# Changing a nanobody's interface with SecB

The target is the preprotein translocase subunit SecB from Listeriaceae, and the binder is a 126-residue nanobody.

Target sequence: MESLELDLTIEQIRLTKVETNISVDKGSLSRKNEIEFSLGKGENNILLVTDKESIYDADTDNTLLYLEVEATYLIDGEFSGIEELSGDSEVRTHLTEPVLEQASLIVGFLTEKIFLSPMIVPPVELAVMEARIEKYLEEQGIENNRN

Starting design: EVQLLESGGGLVQAGDSLRLSCAASGRTSSLASMGWFRQAPGKEREFVAAILLGSGNTYYADSVKGRFTISRDNAKNTVYLQMNSLKPEDTAIYYCAAVSLDSPPGSSYEDLVRYWGQGTQVTVSS

Structure prediction before any mutation:
């Protein structure tokens, strides 16, 4: 990571959790994700970036496929806290892209095998796209009107 | 490859209500936002309302705030625009719009729109 005088080296990307519920009738499938940043412990400073992917039945809200894909980074350098990494949009995008790309491939493969219909999901964090949308609307003078 | 199908347009009197629907089909899991634009004759297309499909946050143009409500039905991949207290100046073709998660960057919400419906006419007479 060039902008923080930190070196972050990806050590591995692992599928760490898979849960499926194939006994549930399949309806209209939807996708949501959430990215979690955490610090590990060891001889080197370790950052964990986990993409939590949910494929659910939009009719019932039942989760049909849940998976977690985790990237492990080694940190060389000093930083003041996890929010320095997770809170900067450019840094966050860079750190989440590898795990999002792997998760997209895994979702496509698993949905094809489990539901006989591959679900192609973009390797994008939903919260980041929504933040971009909100920024554009605010710049156009359109304010959030919470329902 | 998402298809958007609007319905619910028509001719109404000032003060009436009308509900527009937009059904999305195809690769709808890739959508981040749905919304409505409108275009009156001789005018540029303008933003009306949007809903973010993750958070559920809604946004409205000042000209419709308090009169129009955007909502969604997750089960049917459908977004609604409830239009109350209609005025003759609301007369326009209303277009459903969808922003994809993989939409390329732009400079405005309209630039992020990847899919447009064909439009539905709303005519409000006095």
């Amino acid at each position: 990571m060039e902008s923080l005088e930190l070196d972050l080296t990806i050590e591995q990307i692992r599928l760490t959790k898979v849960e499926t519920n194939i006994s549930v009738d399949k309806g209209s499938l939807s996708r949501k994700n959430e990215i979690e940043f955490s610090l590990g412990k060891g001889e080197n400073n370790i950052l964990l970036v986990t993409d939590k992917e949910s494929i659910y039945d939009a009719d019932t809200d039942n989760t049909l496929l849940y998976l977690e894909v985790e990237a492990t980074y080694l940190i060389d350098g000093e930083f003041s806290g996890i929010e320095e990494l997770s809170g900067d949009s450019e840094v966050r995008t860079h750190l989440t892209e590898p795990v999002l790309e792997q998760a997209s491939l895994i979702v496509g493969f698993l949905t094809e095998k489990i539901f006989l219909s591959p679900m192609i999901v973009p390797p994008v964090e939903l919260a980041v796209m929504e933040a971009r949308i909100e920024k554009y609307l605010e710049e156009q003078g359109i304010e959030n009107n919470r329902n | 490859e998402v298809q958007l199908l609007e319905s619910g347009g028509g001719l109404v009197q000032a003060g009436d209500s009308l509900r527009l629907s937009c059904a999305a089909s195809g690769r709808t899991s890739s959508l981040a936002s749905m919304g409505w634009f409108r275009q009156a004759p001789g005018k540029e297309r303008e933003f009306v309302a949007a809903i973010l499909l993750g958070s559920g946050n809604t946004y409205y143009a000042d000209s419709v705030k308090g009169r129009f409500t955007i909502s969604r039905d997750n089960a049917k991949n459908t977004v609604y625009l409830q239009m109350n207290s209609l005025k003759p100046e609301d007369t326009a073709i209303y277009y459903c719009a969808a922003v994809s998660l993989d939409s390329p960057p732009g400079s405005s919400y309209e630039d992020l729109v990847r899919y447009w419906g064909q439009g539905t006419q709303v005519t409000v007479s006095s």

All structures and outcomes here come from computational predictions of the interface, not from measurements. Numbering is sequential along each chain, with no antibody scheme, and residues belong to the binder unless marked as the target's.

The starting design sits along a target helix. CDR2 hydrogen-bonds to target Glu130 and Glu134, while CDR3 covers target Met129, Ile133, Tyr136 and Leu137. CDR1 rests on the preceding loop, at target Met119 and Pro122, and Thr58 pairs backbones with target Asn145 beyond the helix. Each round is compared with the parent sequence, the best design so far.

## Round 1: Glutamate in place of Leu53, threonine in place of Ser107

As modelled, this variant probably binds about as strongly as the parent sequence, which stays. Leu53 only grazes target Glu130, and glutamate merely brushes that residue and target Tyr56. Position 107 skims target Tyr136 either way.

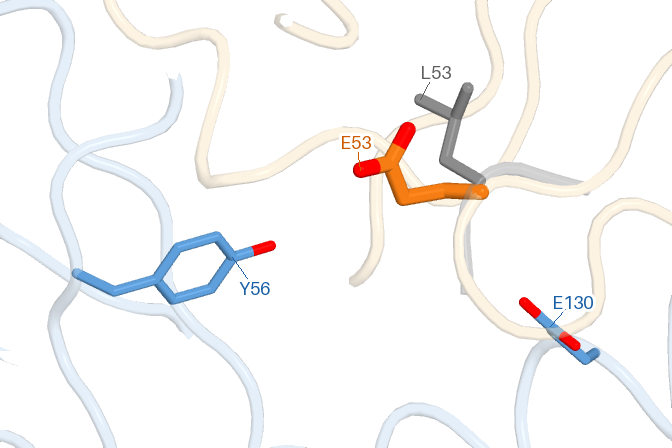
Glutamate in place of Leu53 near target Tyr56 and Glu130, with the old side chain gray, the new one orange and target residues blue. Each close-up shows one of several predicted models, with close polar atoms joined by dashes; only those that persist from model to model count as bonds in the text.

## Round 2: Asparagine in place of Ser55, proline in place of Ser103

The predicted effect is stronger binding, and both changes carry forward. Asn55 keeps the backbone hydrogen bond to target Glu130 and rests against it, while the side-chain bond moves to target Glu134. Pro103 packs against target Met129, which serine hardly reaches. Either change could supply the gain.

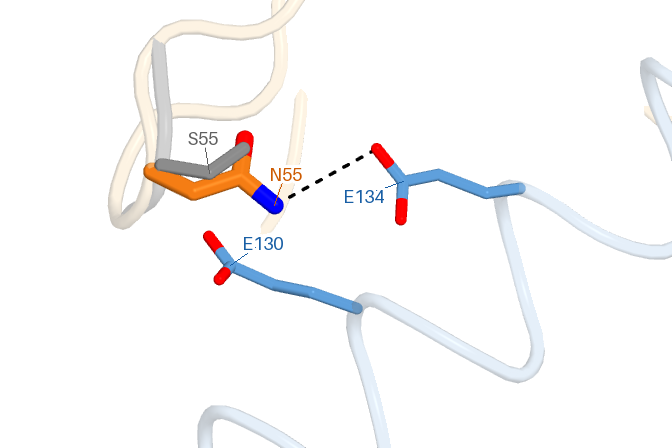
Asparagine in place of Ser55, with target Glu130 and Glu134.

## Round 3: Lysine in place of Leu53, serine in place of Tyr109

In the modelled complex, this pair is affinity-reducing and is dropped. Position 53 stays peripheral. Tyr109 lies against target Ile133 and Leu137 and makes a backbone hydrogen bond to target Gln140, whereas serine holds no lasting contact. Losing the ring is the likelier cause, although contacts also rearrange elsewhere.

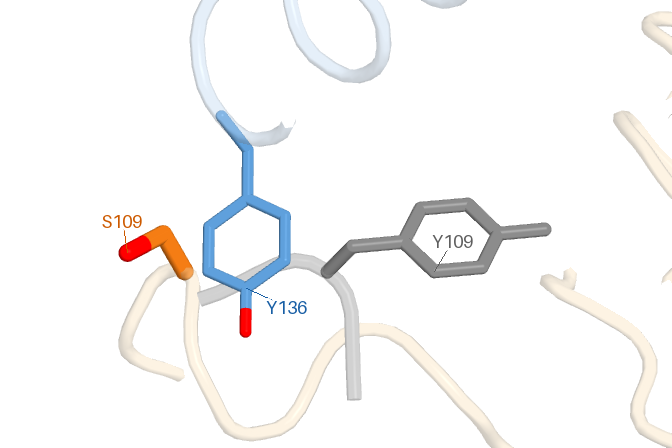
Serine in place of Tyr109 near target Tyr136, with the old binder laid onto the new pose.

## Round 4: Valine in place of Leu52

In the prediction, this variant looks neither better nor worse than the parent sequence, so leucine stays. The shorter valine still meets target Glu130 and Glu134 but loses target Ile133, and Asn55 gives up its backbone bond to target Glu130. A new bond from Ala75 to target Ser28 may compensate.

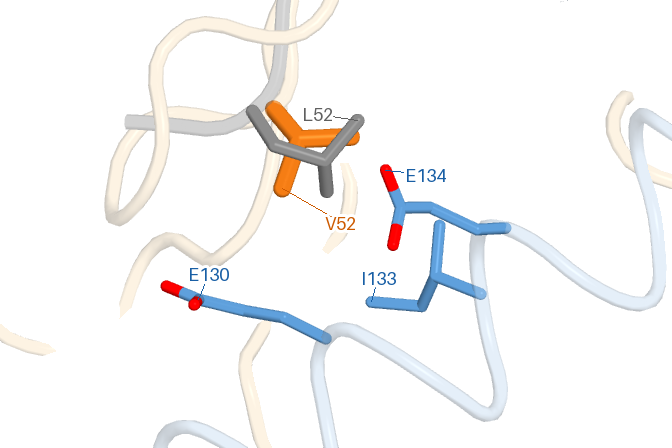
Valine in place of Leu52, with target Glu130, Ile133 and Glu134.

## Round 5: Leucine in place of Gly54, aspartate in place of Val99

If these changes are made, binding is expected to be far poorer, so neither is kept. In the parent sequence, the Gly54 backbone bonds to target Glu130 and Val99 touches target Ile133. The variant cannot be placed reliably, so crowding at 54 and charge beside a nonpolar patch are only possible explanations.

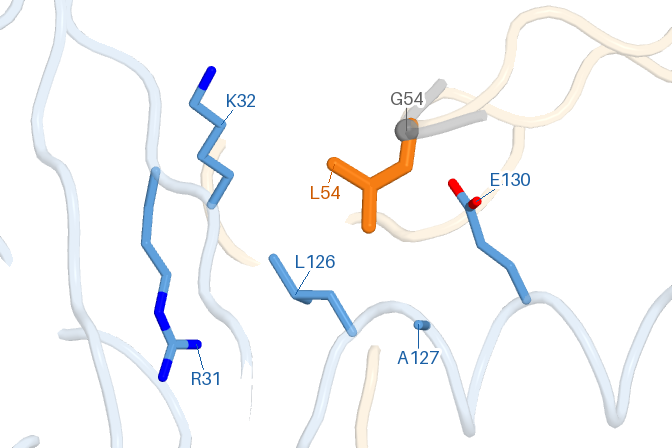
Leucine in place of Gly54, with target Leu126, Ala127 and Glu130.

## Round 6: Phenylalanine in place of Leu52, aspartate in place of Ser107

This variant of the parent sequence is predicted to be a stronger binder, and both changes carry forward. Phe52 retains leucine's contacts with target Glu130, Ile133 and Glu134 and adds target Leu137. Elsewhere, Asn55 and Tyr59 gain hydrogen bonds and Pro103 reaches target Ile133. Asp107, like serine, only skims target Tyr136, so the ring's broader coverage is the more plausible, though unisolated, cause.

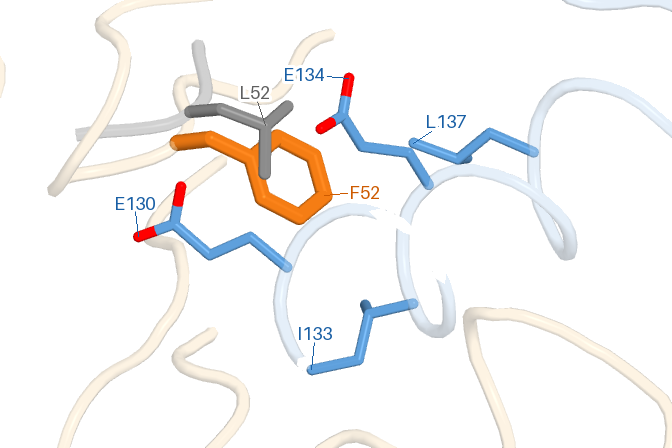
Phenylalanine in place of Leu52, with target Glu130, Ile133, Glu134 and Leu137.

## Round 7: Isoleucine in place of Leu101, aspartate in place of Gly106

This variant is predicted to bind far less strongly and is discarded. Leu101 spans target Pro122, Val124, Leu126 and Met129, while isoleucine meets only target Pro123 and Val124. Asp106 loses glycine's light touch on target Tyr136. The binder shifts, taking Phe52 off target Glu134 and Leu137. Either altered branching or the loss of a flexible glycine could reshape CDR3.

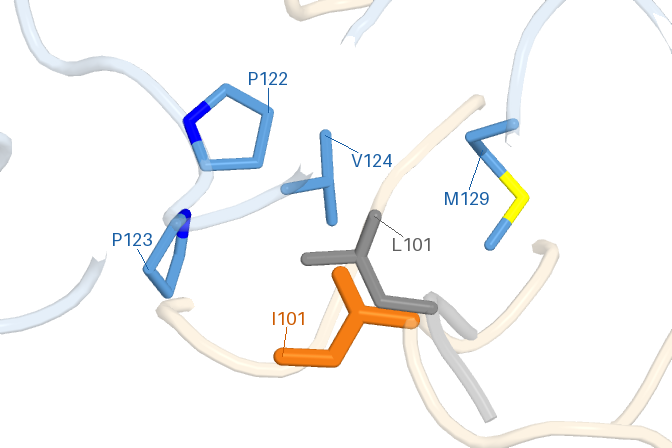
Isoleucine in place of Leu101 near target Pro122, Pro123, Val124 and Met129, with the old binder laid onto the new pose.

## Round 8: Serine in place of Asn55

The computed effect of this reversal is neither stronger nor weaker binding, and asparagine stays. Serine keeps the backbone bond to target Glu130 but lacks the side-chain bonds to target Glu130 and Glu134. These seem dispensable here, hinting that Pro103 matters more in round 2.

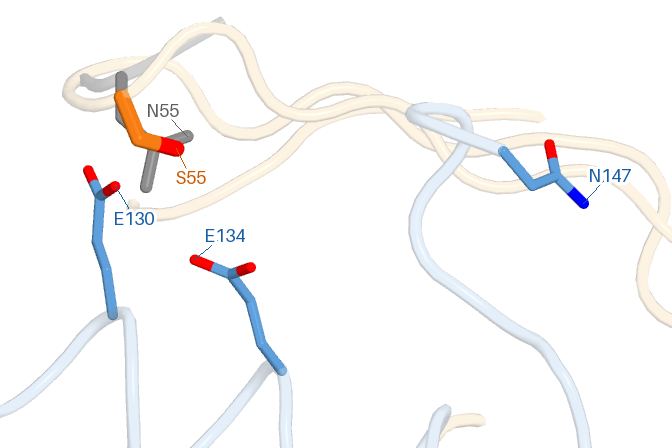
Serine in place of Asn55, with target Glu130, Glu134 and Asn147.

## Round 9: Tryptophan in place of Ala32

This change is computed to be strongly affinity-reducing and is dropped. Ala32, in CDR1, lies just within reach of target Glu130 and Ile133. With tryptophan, no dependable binding arrangement emerges, perhaps because the gap cannot hold so large a ring.

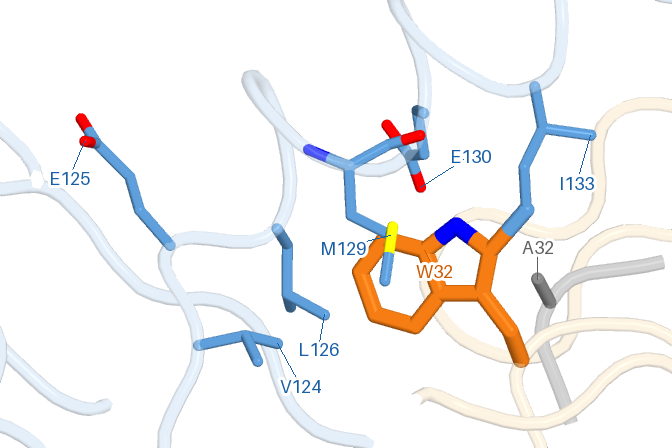
Tryptophan in place of Ala32, with target Leu126, Met129, Glu130 and Ile133.

## Round 10: Aspartate in place of Gly56

As modelled, this variant looks like a worse binder, so glycine stays. Neither residue holds a contact with the target, but neighbouring Asn55 loses both its backbone and side-chain bonds to target Glu130. Aspartate may distort the CDR2 turn or be repelled by the acidic helix.

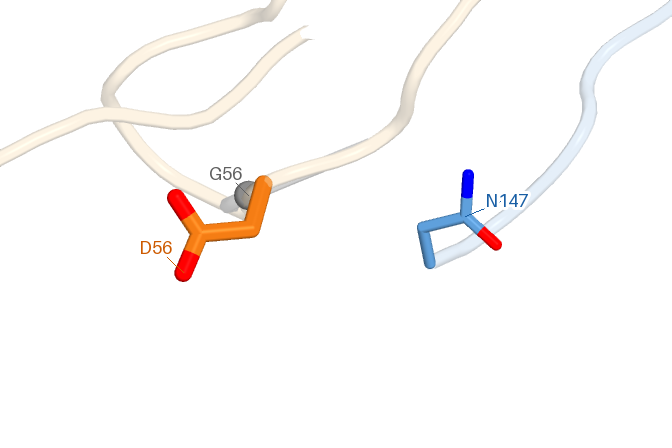
Aspartate in place of Gly56, with target Asn147.

## Round 11: Isoleucine in place of Thr58, lysine in place of Ser108

With these changes, binding is expected to be comparable, and the parent sequence stands. Position 58 still pairs with target Asn145 through backbone atoms, which isoleucine also supplies. Lys108, like serine, only brushes target Tyr136 and Gln140.

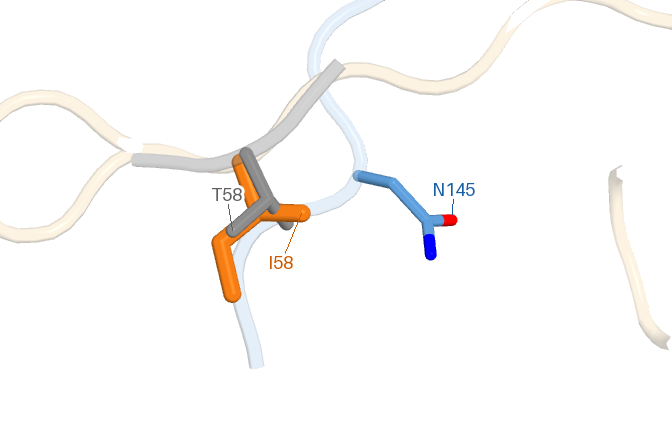
Isoleucine in place of Thr58, with target Asn145.

## Round 12: Aspartate in place of Ser29, serine in place of Leu53

This variant is expected to be a weaker binder and is set aside. Ser29 hydrogen-bonds to the backbone of target Ile120, whereas aspartate rests on target Met119 instead. Position 53 remains marginal, but Asn55 again loses its bonds to target Glu130. Either loop could account for the decline.

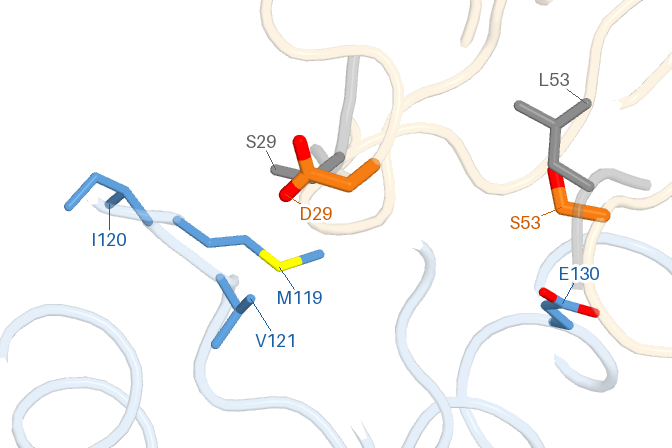
Aspartate in place of Ser29 and serine in place of Leu53, with target Met119, Ile120, Val121 and Glu130.

## Round 13: Arginine in place of Asn57

As modelled, this variant probably binds about as strongly, so asparagine stays. Asn57 hydrogen-bonds to target Glu134 and lies against it and target Asn144. Arginine trades these contacts for a salt bridge to target Glu134, which may only repay what is lost.

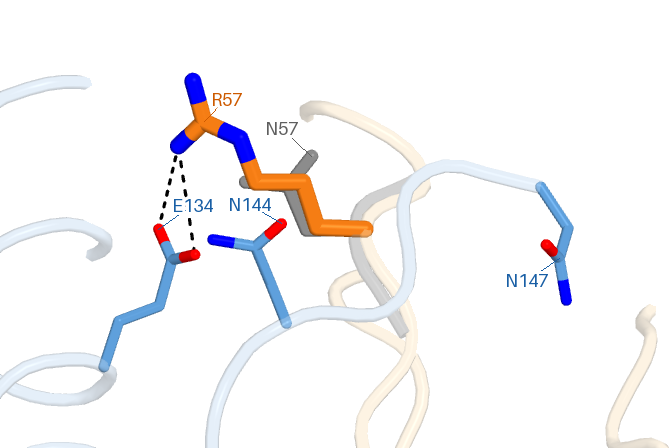
Arginine in place of Asn57, with target Glu134, Asn144 and Asn147.

## Round 14: Proline in place of Ser29, arginine in place of Tyr109

The predicted effect is much weaker binding, and neither change is kept. The variant's placement is too uncertain to show new contacts. Proline may disrupt the bond to target Ile120, while arginine puts charge where tyrosine covers the nonpolar target Ile133 and Leu137.

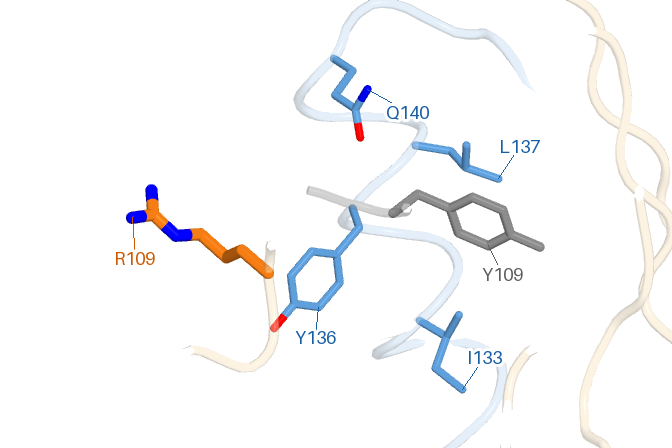
Arginine in place of Tyr109, laid onto the earlier design's pose, with target Ile133, Tyr136, Leu137 and Gln140.

## Round 15: Tyrosine in place of Ser29

In the predicted complex, this change is affinity-enhancing, and it carries forward. Tyrosine preserves serine's hydrogen bond to the backbone of target Ile120 and adds packing across target Met119, Ile120 and Val121. That extra coverage plausibly explains the gain. Ser30 and Pro103 also gain contacts, although Leu101 leaves target Val124.

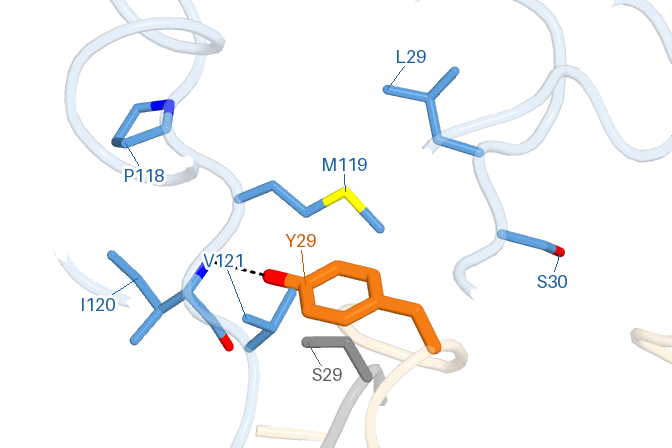
Tyrosine in place of Ser29, with target Pro118, Met119, Ile120 and Val121.

## Round 16: Tryptophan in place of Ser108

In the prediction, this variant looks like a far worse binder, so serine stays. Ser108 only skirts target Tyr136 and Gln140, while tryptophan presses against target Ile133 and Tyr136. However, Phe47 loses target Leu137, Pro103 loses target Ile133, and Gly106 loses its backbone bond to target Tyr136. The ring seems to displace more useful contacts than it makes.

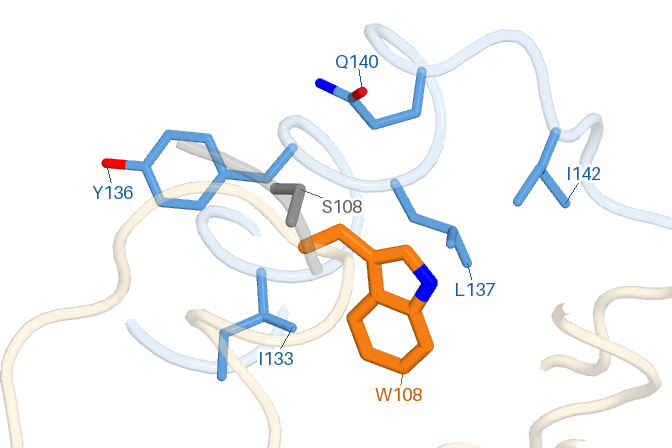
Tryptophan in place of Ser108, with target Ile133, Tyr136, Leu137 and Gln140.

## Round 17: Histidine in place of Tyr59, isoleucine in place of Pro103

If both changes are made, binding is expected to be comparable, and the parent sequence stands. His59 keeps the hydrogen bond to target Glu134 and much of tyrosine's packing, exchanging a bond to target Glu138 for one to the backbone of target Ile142. Ile103 covers target Met129 and Ile133, as proline does.

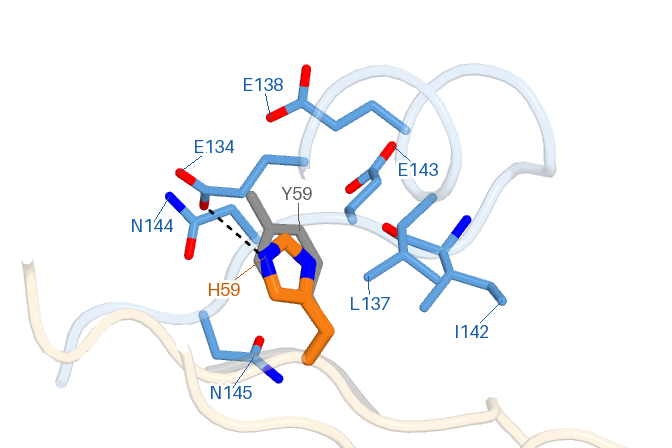
Histidine in place of Tyr59, with target Glu134, Leu137, Glu138 and Ile142.

## The resulting design

The best design comes from round 15 and is predicted to bind far better than the start. It carries Tyr29, Phe52, Asn55, Pro103 and Asp107.

Final sequence: EVQLLESGGGLVQAGDSLRLSCAASGRTYSLASMGWFRQAPGKEREFVAAIFLGNGNTYYADSVKGRFTISRDNAKNTVYLQMNSLKPEDTAIYYCAAVSLDPPPGDSYEDLVRYWGQGTQVTVSS

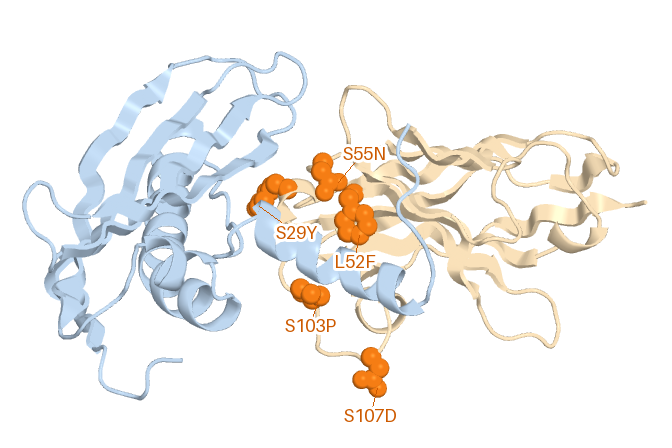
The whole final complex, with the target pale blue, the binder pale orange and side chains that differ from the start as orange spheres.

## What this target wants from a binder

The predictions favor nonpolar coverage of target Met129, Ile133, Tyr136 and Leu137. Aromatic Phe47, Phe52 and Tyr109 supply it alongside Val99, Leu101, Pro103 and Leu112, although their individual shares are unresolved. At position 29, they favor tyrosine, which both covers the neighbouring target loop and hydrogen-bonds to its backbone.

Around target Glu130 and Glu134, they favor an intact CDR2 turn with polar partners at 55, 57 and 59. Several side chains serve there, and adding a salt bridge brings no clear gain.

They disfavor tryptophan at 32 or 108 and aspartate at 56, even though the original residues make little or no contact. Replacing Gly54, Val99, Leu101, Gly106 or Tyr109, or putting aspartate or proline at 29, also warrants caution, though that evidence comes only from paired changes.